# Editing a minibinder against a HicB-like antitoxin

Our target is a HicB-like antitoxin domain-containing protein from Chroococcales: MPTLPIFFFNMITYIATIHKDKDSDYGVQFYDFPGCISAGESIEEAKMMAKEALIGHINLMVTDGDVIPTPSTLESILKDKDYQDAVAFTTVEISEAILTNENLYVKNM

We start from this 78-residue minibinder: QISKSVERFIFELYNSFEALFRKQPFSKRLRQQIENAFEEALEKTSHLPDDVQQKLLEKAYRRMIVTINLYMDARKRR

Backbone model:
Amino acid sequence: MPTLPIFFFNMITYIATIHKDKDSDYGVQFYDFPGCISAGESIEEAKMMAKEALIGHINLMVTDGDVIPTPSTLESILKDKDYQDAVAFTTVEISEAILTNENLYVKNM
Amino acid sequence: QISKSVERFIFELYNSFEALFRKQPFSKRLRQQIENAFEEALEKTSHLPDDVQQKLLEKAYRRMIVTINLYMDARKRR
């Protein structure tokens, strides 16, 4: 049983879409986070890079006091023509704690 | 519809970004995503006072720099 305000944090899952042109790396983007992008030379690398990019982007949003969007479903994402050419997707799980200043409070203890 | 002050500011951000990453072998897709992100930020903030708009554009720029540096760091490990 935890003895601090380290609660049982829920995981929140966002979807990264992975795109490729014939002469390019695998590009990563997030429907819920415009401007949160990355890339990899393989699908596996792109999936790893997606998580790092999202964590970094969310940390900056939290520091700025921005509202973190709720995750969109894959069905909703694929209705957007800009995302229909994705060659793959992956889920990225984020701890609910990273979405609030509680992460900073716990870290400073 | 963009003020001259904001136009100069976003132009300087683009130039700074290009100077940092001009020699990187980014895919066409990644480069287009970067450009689209700046363009979207400009459009979403076009109705705001110049100082507010510039703060939000700087925020977008800072986030993009962090994102690209993480990408480049991972590539260096290869």

Every structure and outcome we discuss comes from computer prediction, with no laboratory measurement behind it.

The site has two neighboring parts. The binder's second helix lies across the target's strands, around H19, G27 to Q29 and I37. Its third helix follows a target helix from M49 to D64. Acidic target residues, including D21, D25, E41, E45, D66 and D85, border the site.

## Trial 1: L30K/R62K

Compared with the starting design, L30K/R62K is predicted to reduce affinity sharply. Binder L30 rests against target I37 and S38, and R62 pairs with target D64, but the variant has no reliable pose. Putting a charge against a nonpolar patch may be costly, though we cannot separate the edits. The starting design remains the current lead.

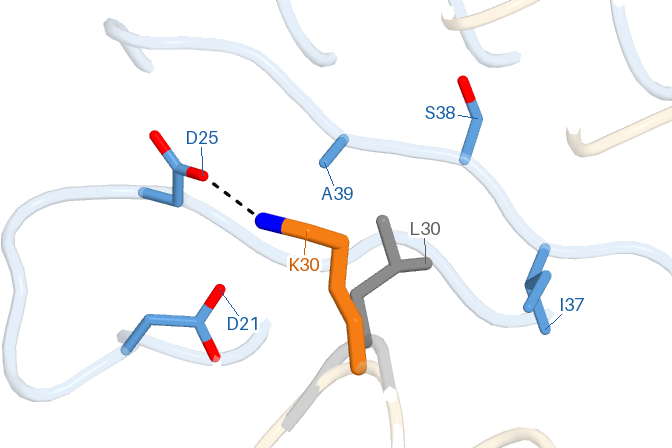
L30K near target I37, S38 and A39, with the old side chain gray, the new one orange and the target's residues blue. Dashes in these pictures mark polar contacts in a single prediction; the text goes by what most predictions agree on, which may be fewer bonds.

## Trial 2: Q33M/R78K

Q33M/R78K gives a predicted gain in affinity. Binder M33 gives up glutamine's hydrogen bond to the target V28 backbone, but lies against G27, V28, Q29 and I37, a surface that plausibly suits a flexible, nonpolar chain. Where R78 only grazes target E45, K78 forms salt bridges with E41 and E45. Binder T67 also gains a hydrogen bond to the target I37 backbone. Either edit could be responsible, and both enter the current lead.

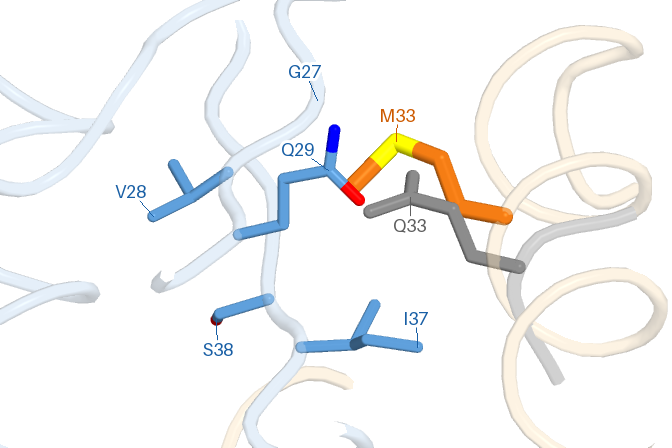
Q33M beside target G27, V28, Q29 and I37.

## Trial 3: R63E/Y71W

We evaluate R63E/Y71W, which badly hurts modelled binding. In the current lead, R63 stretches along target H57, L60 and M61 and forms salt bridges with D64 and D66. Binder Y71 touches target A39 and hydrogen-bonds to D25. The variant cannot be placed with confidence. Charge repulsion and tryptophan's bulk are both possible causes, and we keep neither edit.

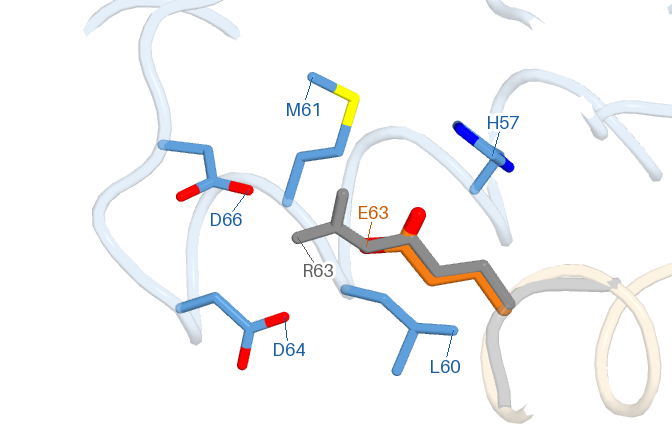
R63E, laid onto the earlier design's pose, near target H57, L60, D64 and D66.

## Trial 4: R63L

With R63L, predicted binding drops steeply, and no dependable pose emerges. Leucine could in principle offer nonpolar contact to target L60 and M61, but it cannot pair with D64 or D66. This single edit suggests that the position needs arginine's charge and reach. R63 stays.

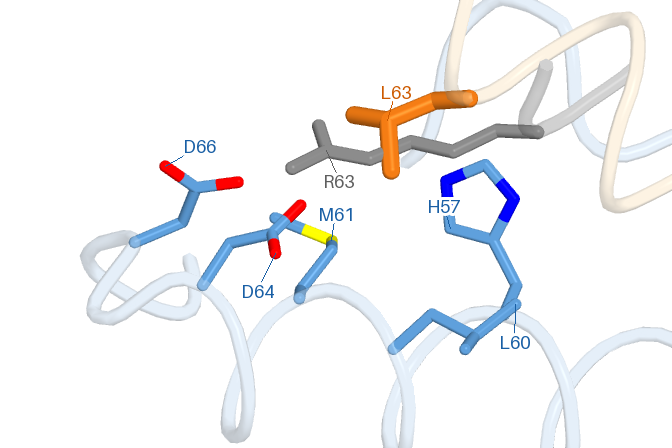
R63L beside target L60, M61, D64 and D66.

## Trial 5: E40Q/R63E

Predicted affinity for E40Q/R63E goes far down, again without a trustworthy pose. Binder E40 only brushes target P34, so losing R63's salt bridges is the likelier cause. The current lead is unchanged.

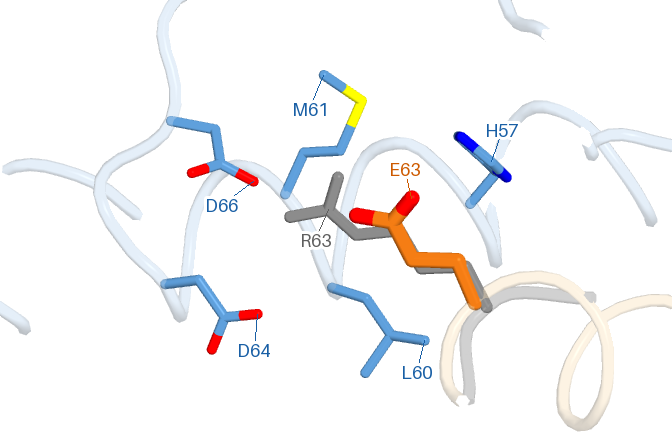
R63E facing target H57, M61, D64 and D66.

## Trial 6: A74Y

Against the current lead, A74Y is predicted to enhance affinity. Alanine reaches only target M49. Tyrosine spreads across E45, M48 and M49 and hydrogen-bonds to E45, while binder Y71 picks up contact with target G40. Methionines pair well with aromatic rings, so the gain probably comes from covering more of this surface. We carry Y74 forward.

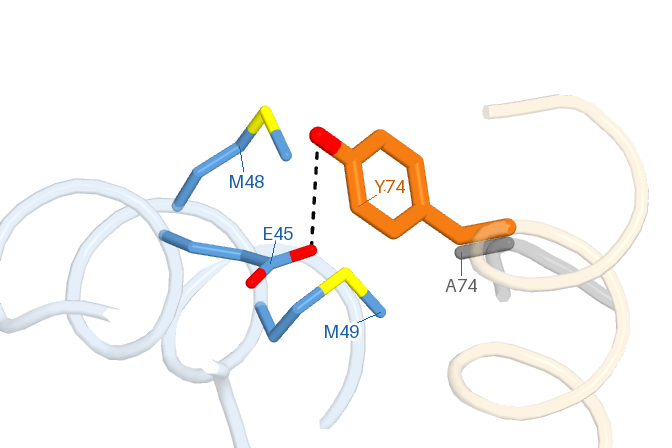
A74Y against target E45, M48 and M49.

## Trial 7: R29N/R62Q

R29N/R62Q shows a loss in computed affinity. Binder R29 hydrogen-bonds to target H19 and forms salt bridges with D21 and D85, whereas the short, neutral asparagine merely touches H19. Binder R62, now only skimming target L60, becomes a glutamine with no lasting contact. The larger structural loss is at 29, although the pairing leaves the cause open. Both edits are dropped.

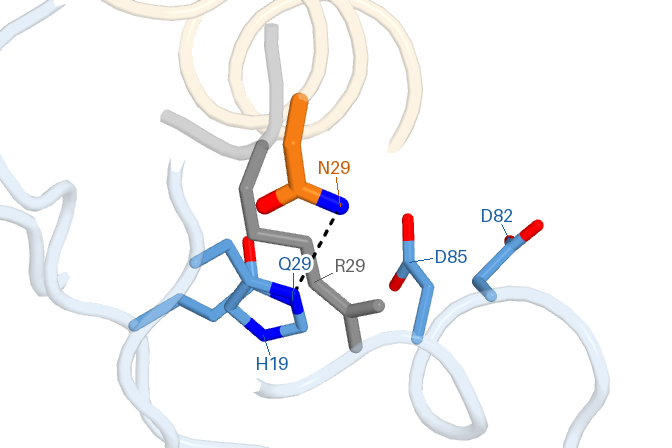
R29N near target H19, D82 and D85, with the old binder laid onto the new pose.

## Trial 8: R63E/K78R

Next comes R63E/K78R, which greatly hurts predicted binding. This time we have a pose: binder E63 still touches target H57 and L60, but puts negative charge close to D64 and D66. R78 keeps the salt bridges to target E41 and E45, while binder Y74 loses its hydrogen bond to E45. Repulsion at 63 is the most plausible explanation, and we set the variant aside.

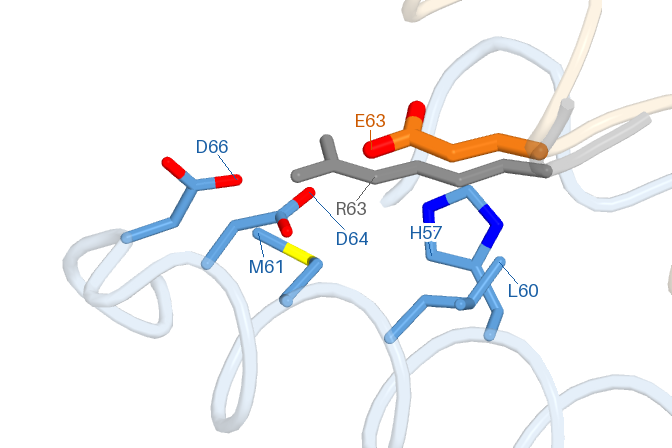
R63E among target H57, L60, D64 and D66.

## Trial 9: T67S

With T67S, binding holds about steady in the model. Serine keeps threonine's hydrogen bond to the target I37 backbone and its contact with A53, but loses H57. Threonine's methyl group therefore seems to add little. The current lead retains T67.

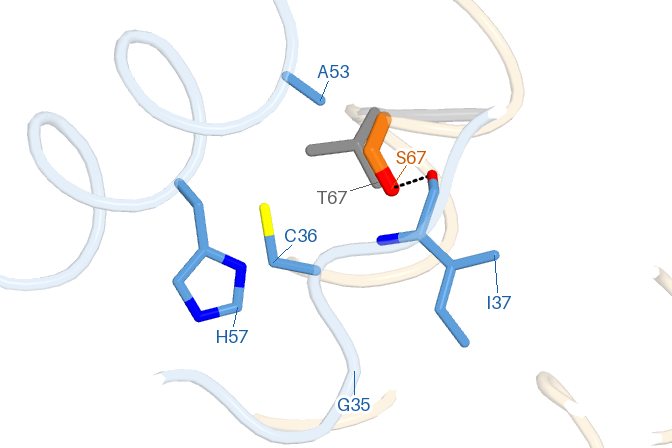
T67S near target I37, A53 and H57.

## Trial 10: R29H

Predicted affinity for R29H goes down. Histidine touches target H19 and hydrogen-bonds to D21, but the salt bridges to D21 and D85 disappear. As with asparagine, a shorter, largely neutral side chain appears to be a poor match for this acidic corner. We keep R29.

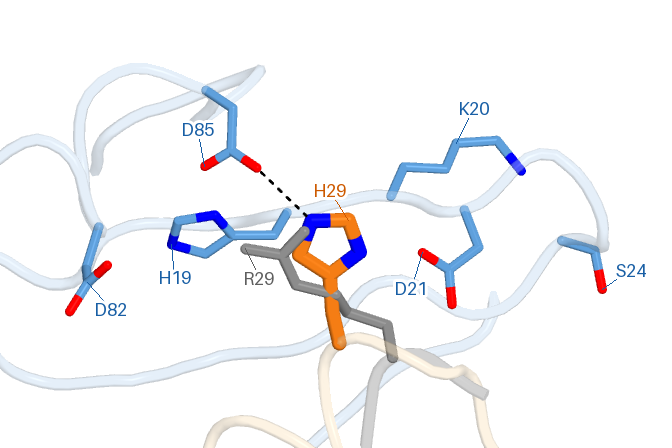
R29H near target H19, D21 and D85.

## Trial 11: V66F

Relative to the current lead, V66F is expected to enhance affinity. Valine touches target L60, and phenylalanine extends the contact to G56. Glycine has no side chain, so it likely leaves room for a ring against the helix. Binder T67 loses contact with target H57, and Y71 with G40, yet F66 joins the current lead.

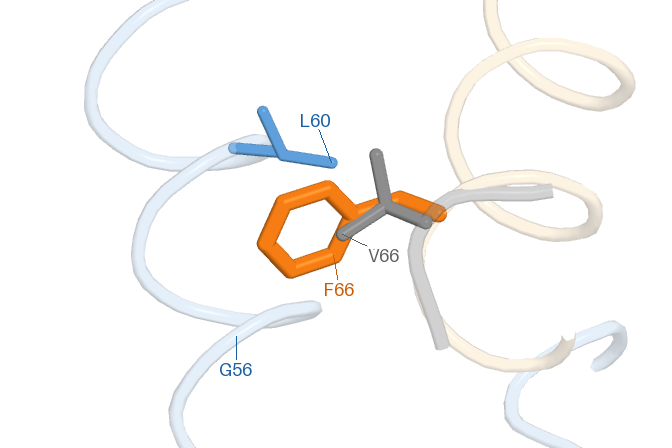
V66F over target G56 and L60.

## Trial 12: F26K

F26K brings a predicted loss in affinity. Binder F26, in a loop, has no persistent target contact. Lysine touches target S24 and makes backbone hydrogen bonds with S24 and D25, while neighboring contacts shift. These additions do not explain the loss; perhaps phenylalanine supports the binder's own fold. F26 stays.

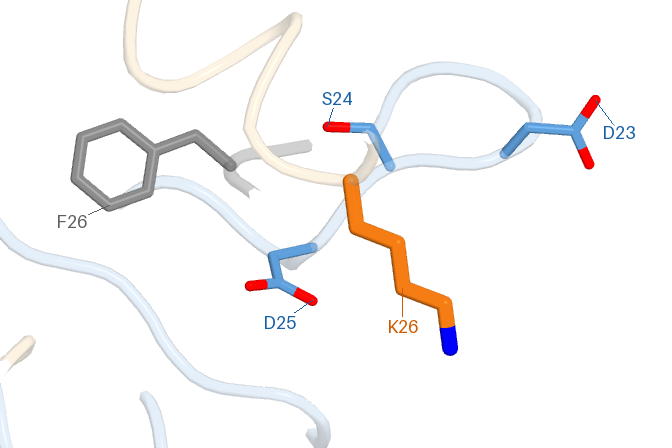
F26K near target D23, S24 and D25, with the old binder laid onto the new pose.

## Trial 13: K59Y/R63G

We evaluate K59Y/R63G, which severely hurts computed binding and leaves the pose uncertain. Binder K59 normally touches target D64 and pairs with D66, alongside R63. The edits remove both positive charges, and glycine may also loosen the helix. Since replacing R63 alone is already so damaging, we learn little about K59. Neither edit is kept.

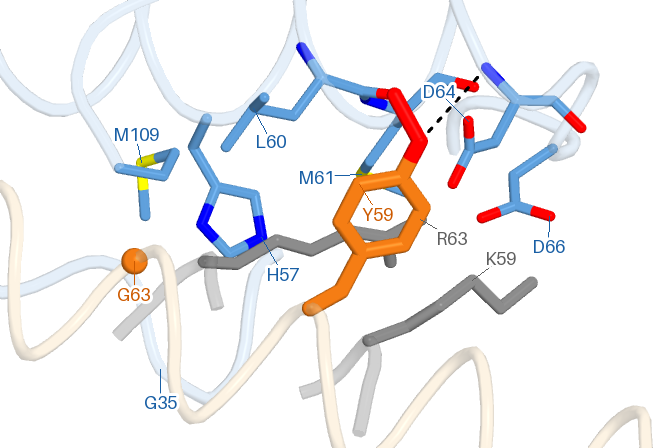
K59Y/R63G near target L60, M61, D64 and D66.

## Trial 14: A37V

With A37V, modelled binding drops. Binder A37 lightly touches target G35 and I37, while valine presses against G35. Binder L30 loses target A39, although other contacts appear, including a salt bridge from binder R75 to target D25. The contacts give no clear answer, but a branched side chain may crowd this spot or suit the helix less well. Alanine remains.

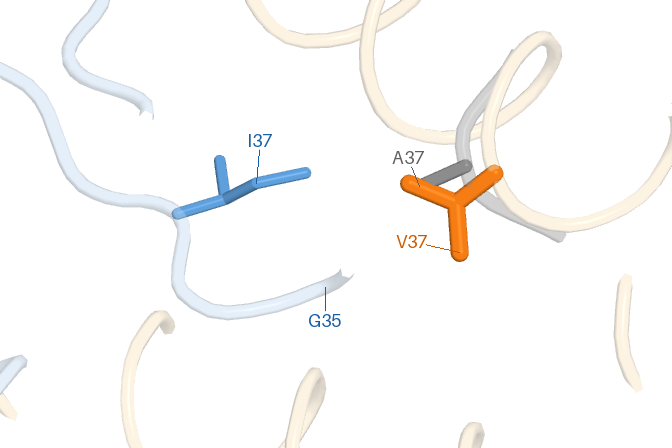
A37V beside target G35 and I37.

## Trial 15: Y14R/Y61F

Predicted affinity for Y14R/Y61F stays about the same. Neither binder position makes sustained contact with the target, before or after, which fits the outcome. The current lead stands.

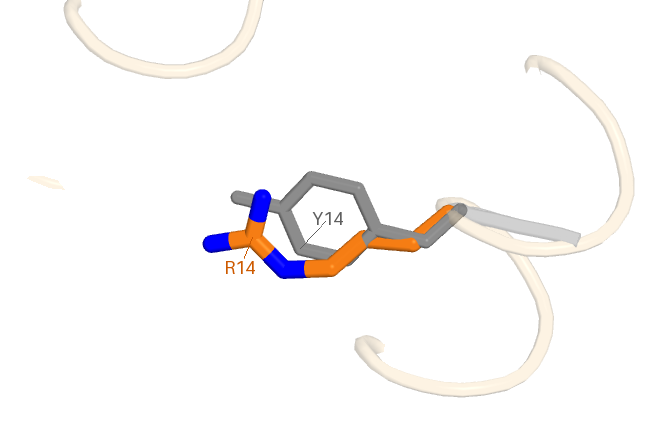
Y14R, with no target residue close enough to be drawn.

## Trial 16: S27P/T67N

Compared with the current lead, S27P/T67N is predicted to enhance affinity. Binder S27 touches target S24 and hydrogen-bonds to D25; proline instead rests against D25 and may stiffen the loop. Binder K28 and R29 gain backbone hydrogen bonds to D25, while the hydrogen bonds from R29 to target H19 and from Y71 to D25 disappear. At 67, asparagine hydrogen-bonds to the backbone of target A53, where threonine uses that of I37. We cannot divide the credit, and both edits go forward.

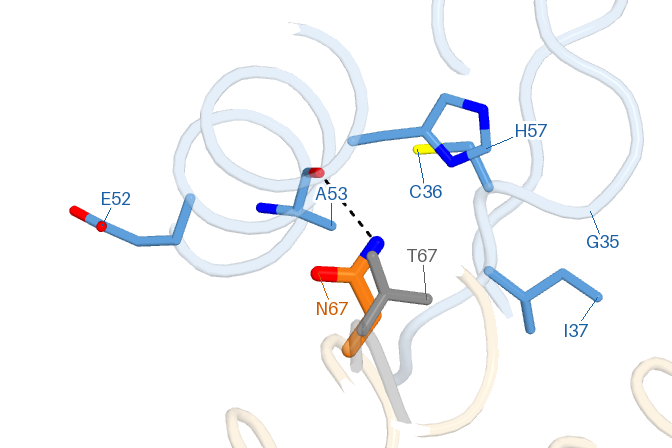
T67N near target I37, A53 and H57.

## The resulting design

The best design overall carries S27P/Q33M/V66F/T67N/A74Y/R78K: QISKSVERFIFELYNSFEALFRKQPFPKRLRQMIENAFEEALEKTSHLPDDVQQKLLEKAYRRMIFNINLYMDYRKRK

Its predicted binding is far better than that of the starting design, and its interface is modelled with confidence.

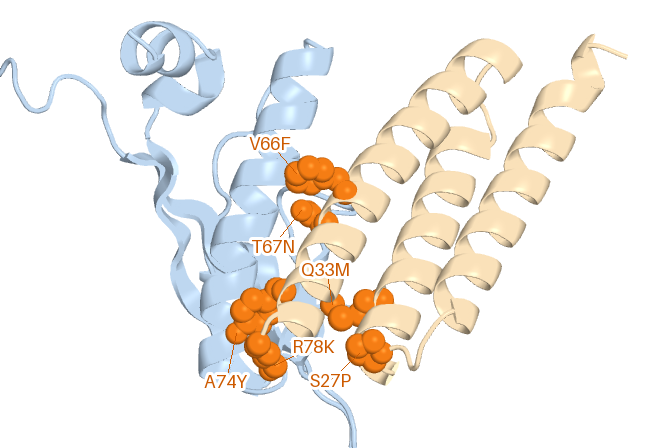
The whole final complex, with the target pale blue, the binder pale orange and side chains that differ from the start as orange spheres.

## What this target wants from a binder

The predictions favor long, positive side chains facing the target's acidic edges. Binder R63, paired with target D64 and D66, is the clearest case, followed by R29 at target D21 and D85. K59 and K78 fit this pattern, though neither is tested alone.

They also favor aromatic rings along the target helix: binder F66 over G56 and L60, and Y74 over E45, M48 and M49. Binder position 67 accommodates a small polar side chain that hydrogen-bonds to the target backbone. Nonpolar L30 and M33 cover the strands, and P27 sits against target D25, though the evidence for these comes from paired edits.

The models argue against removing the positive charge at binder positions 63 or 29, enlarging A37 to valine, or replacing F26 with lysine, even when such edits create new contacts.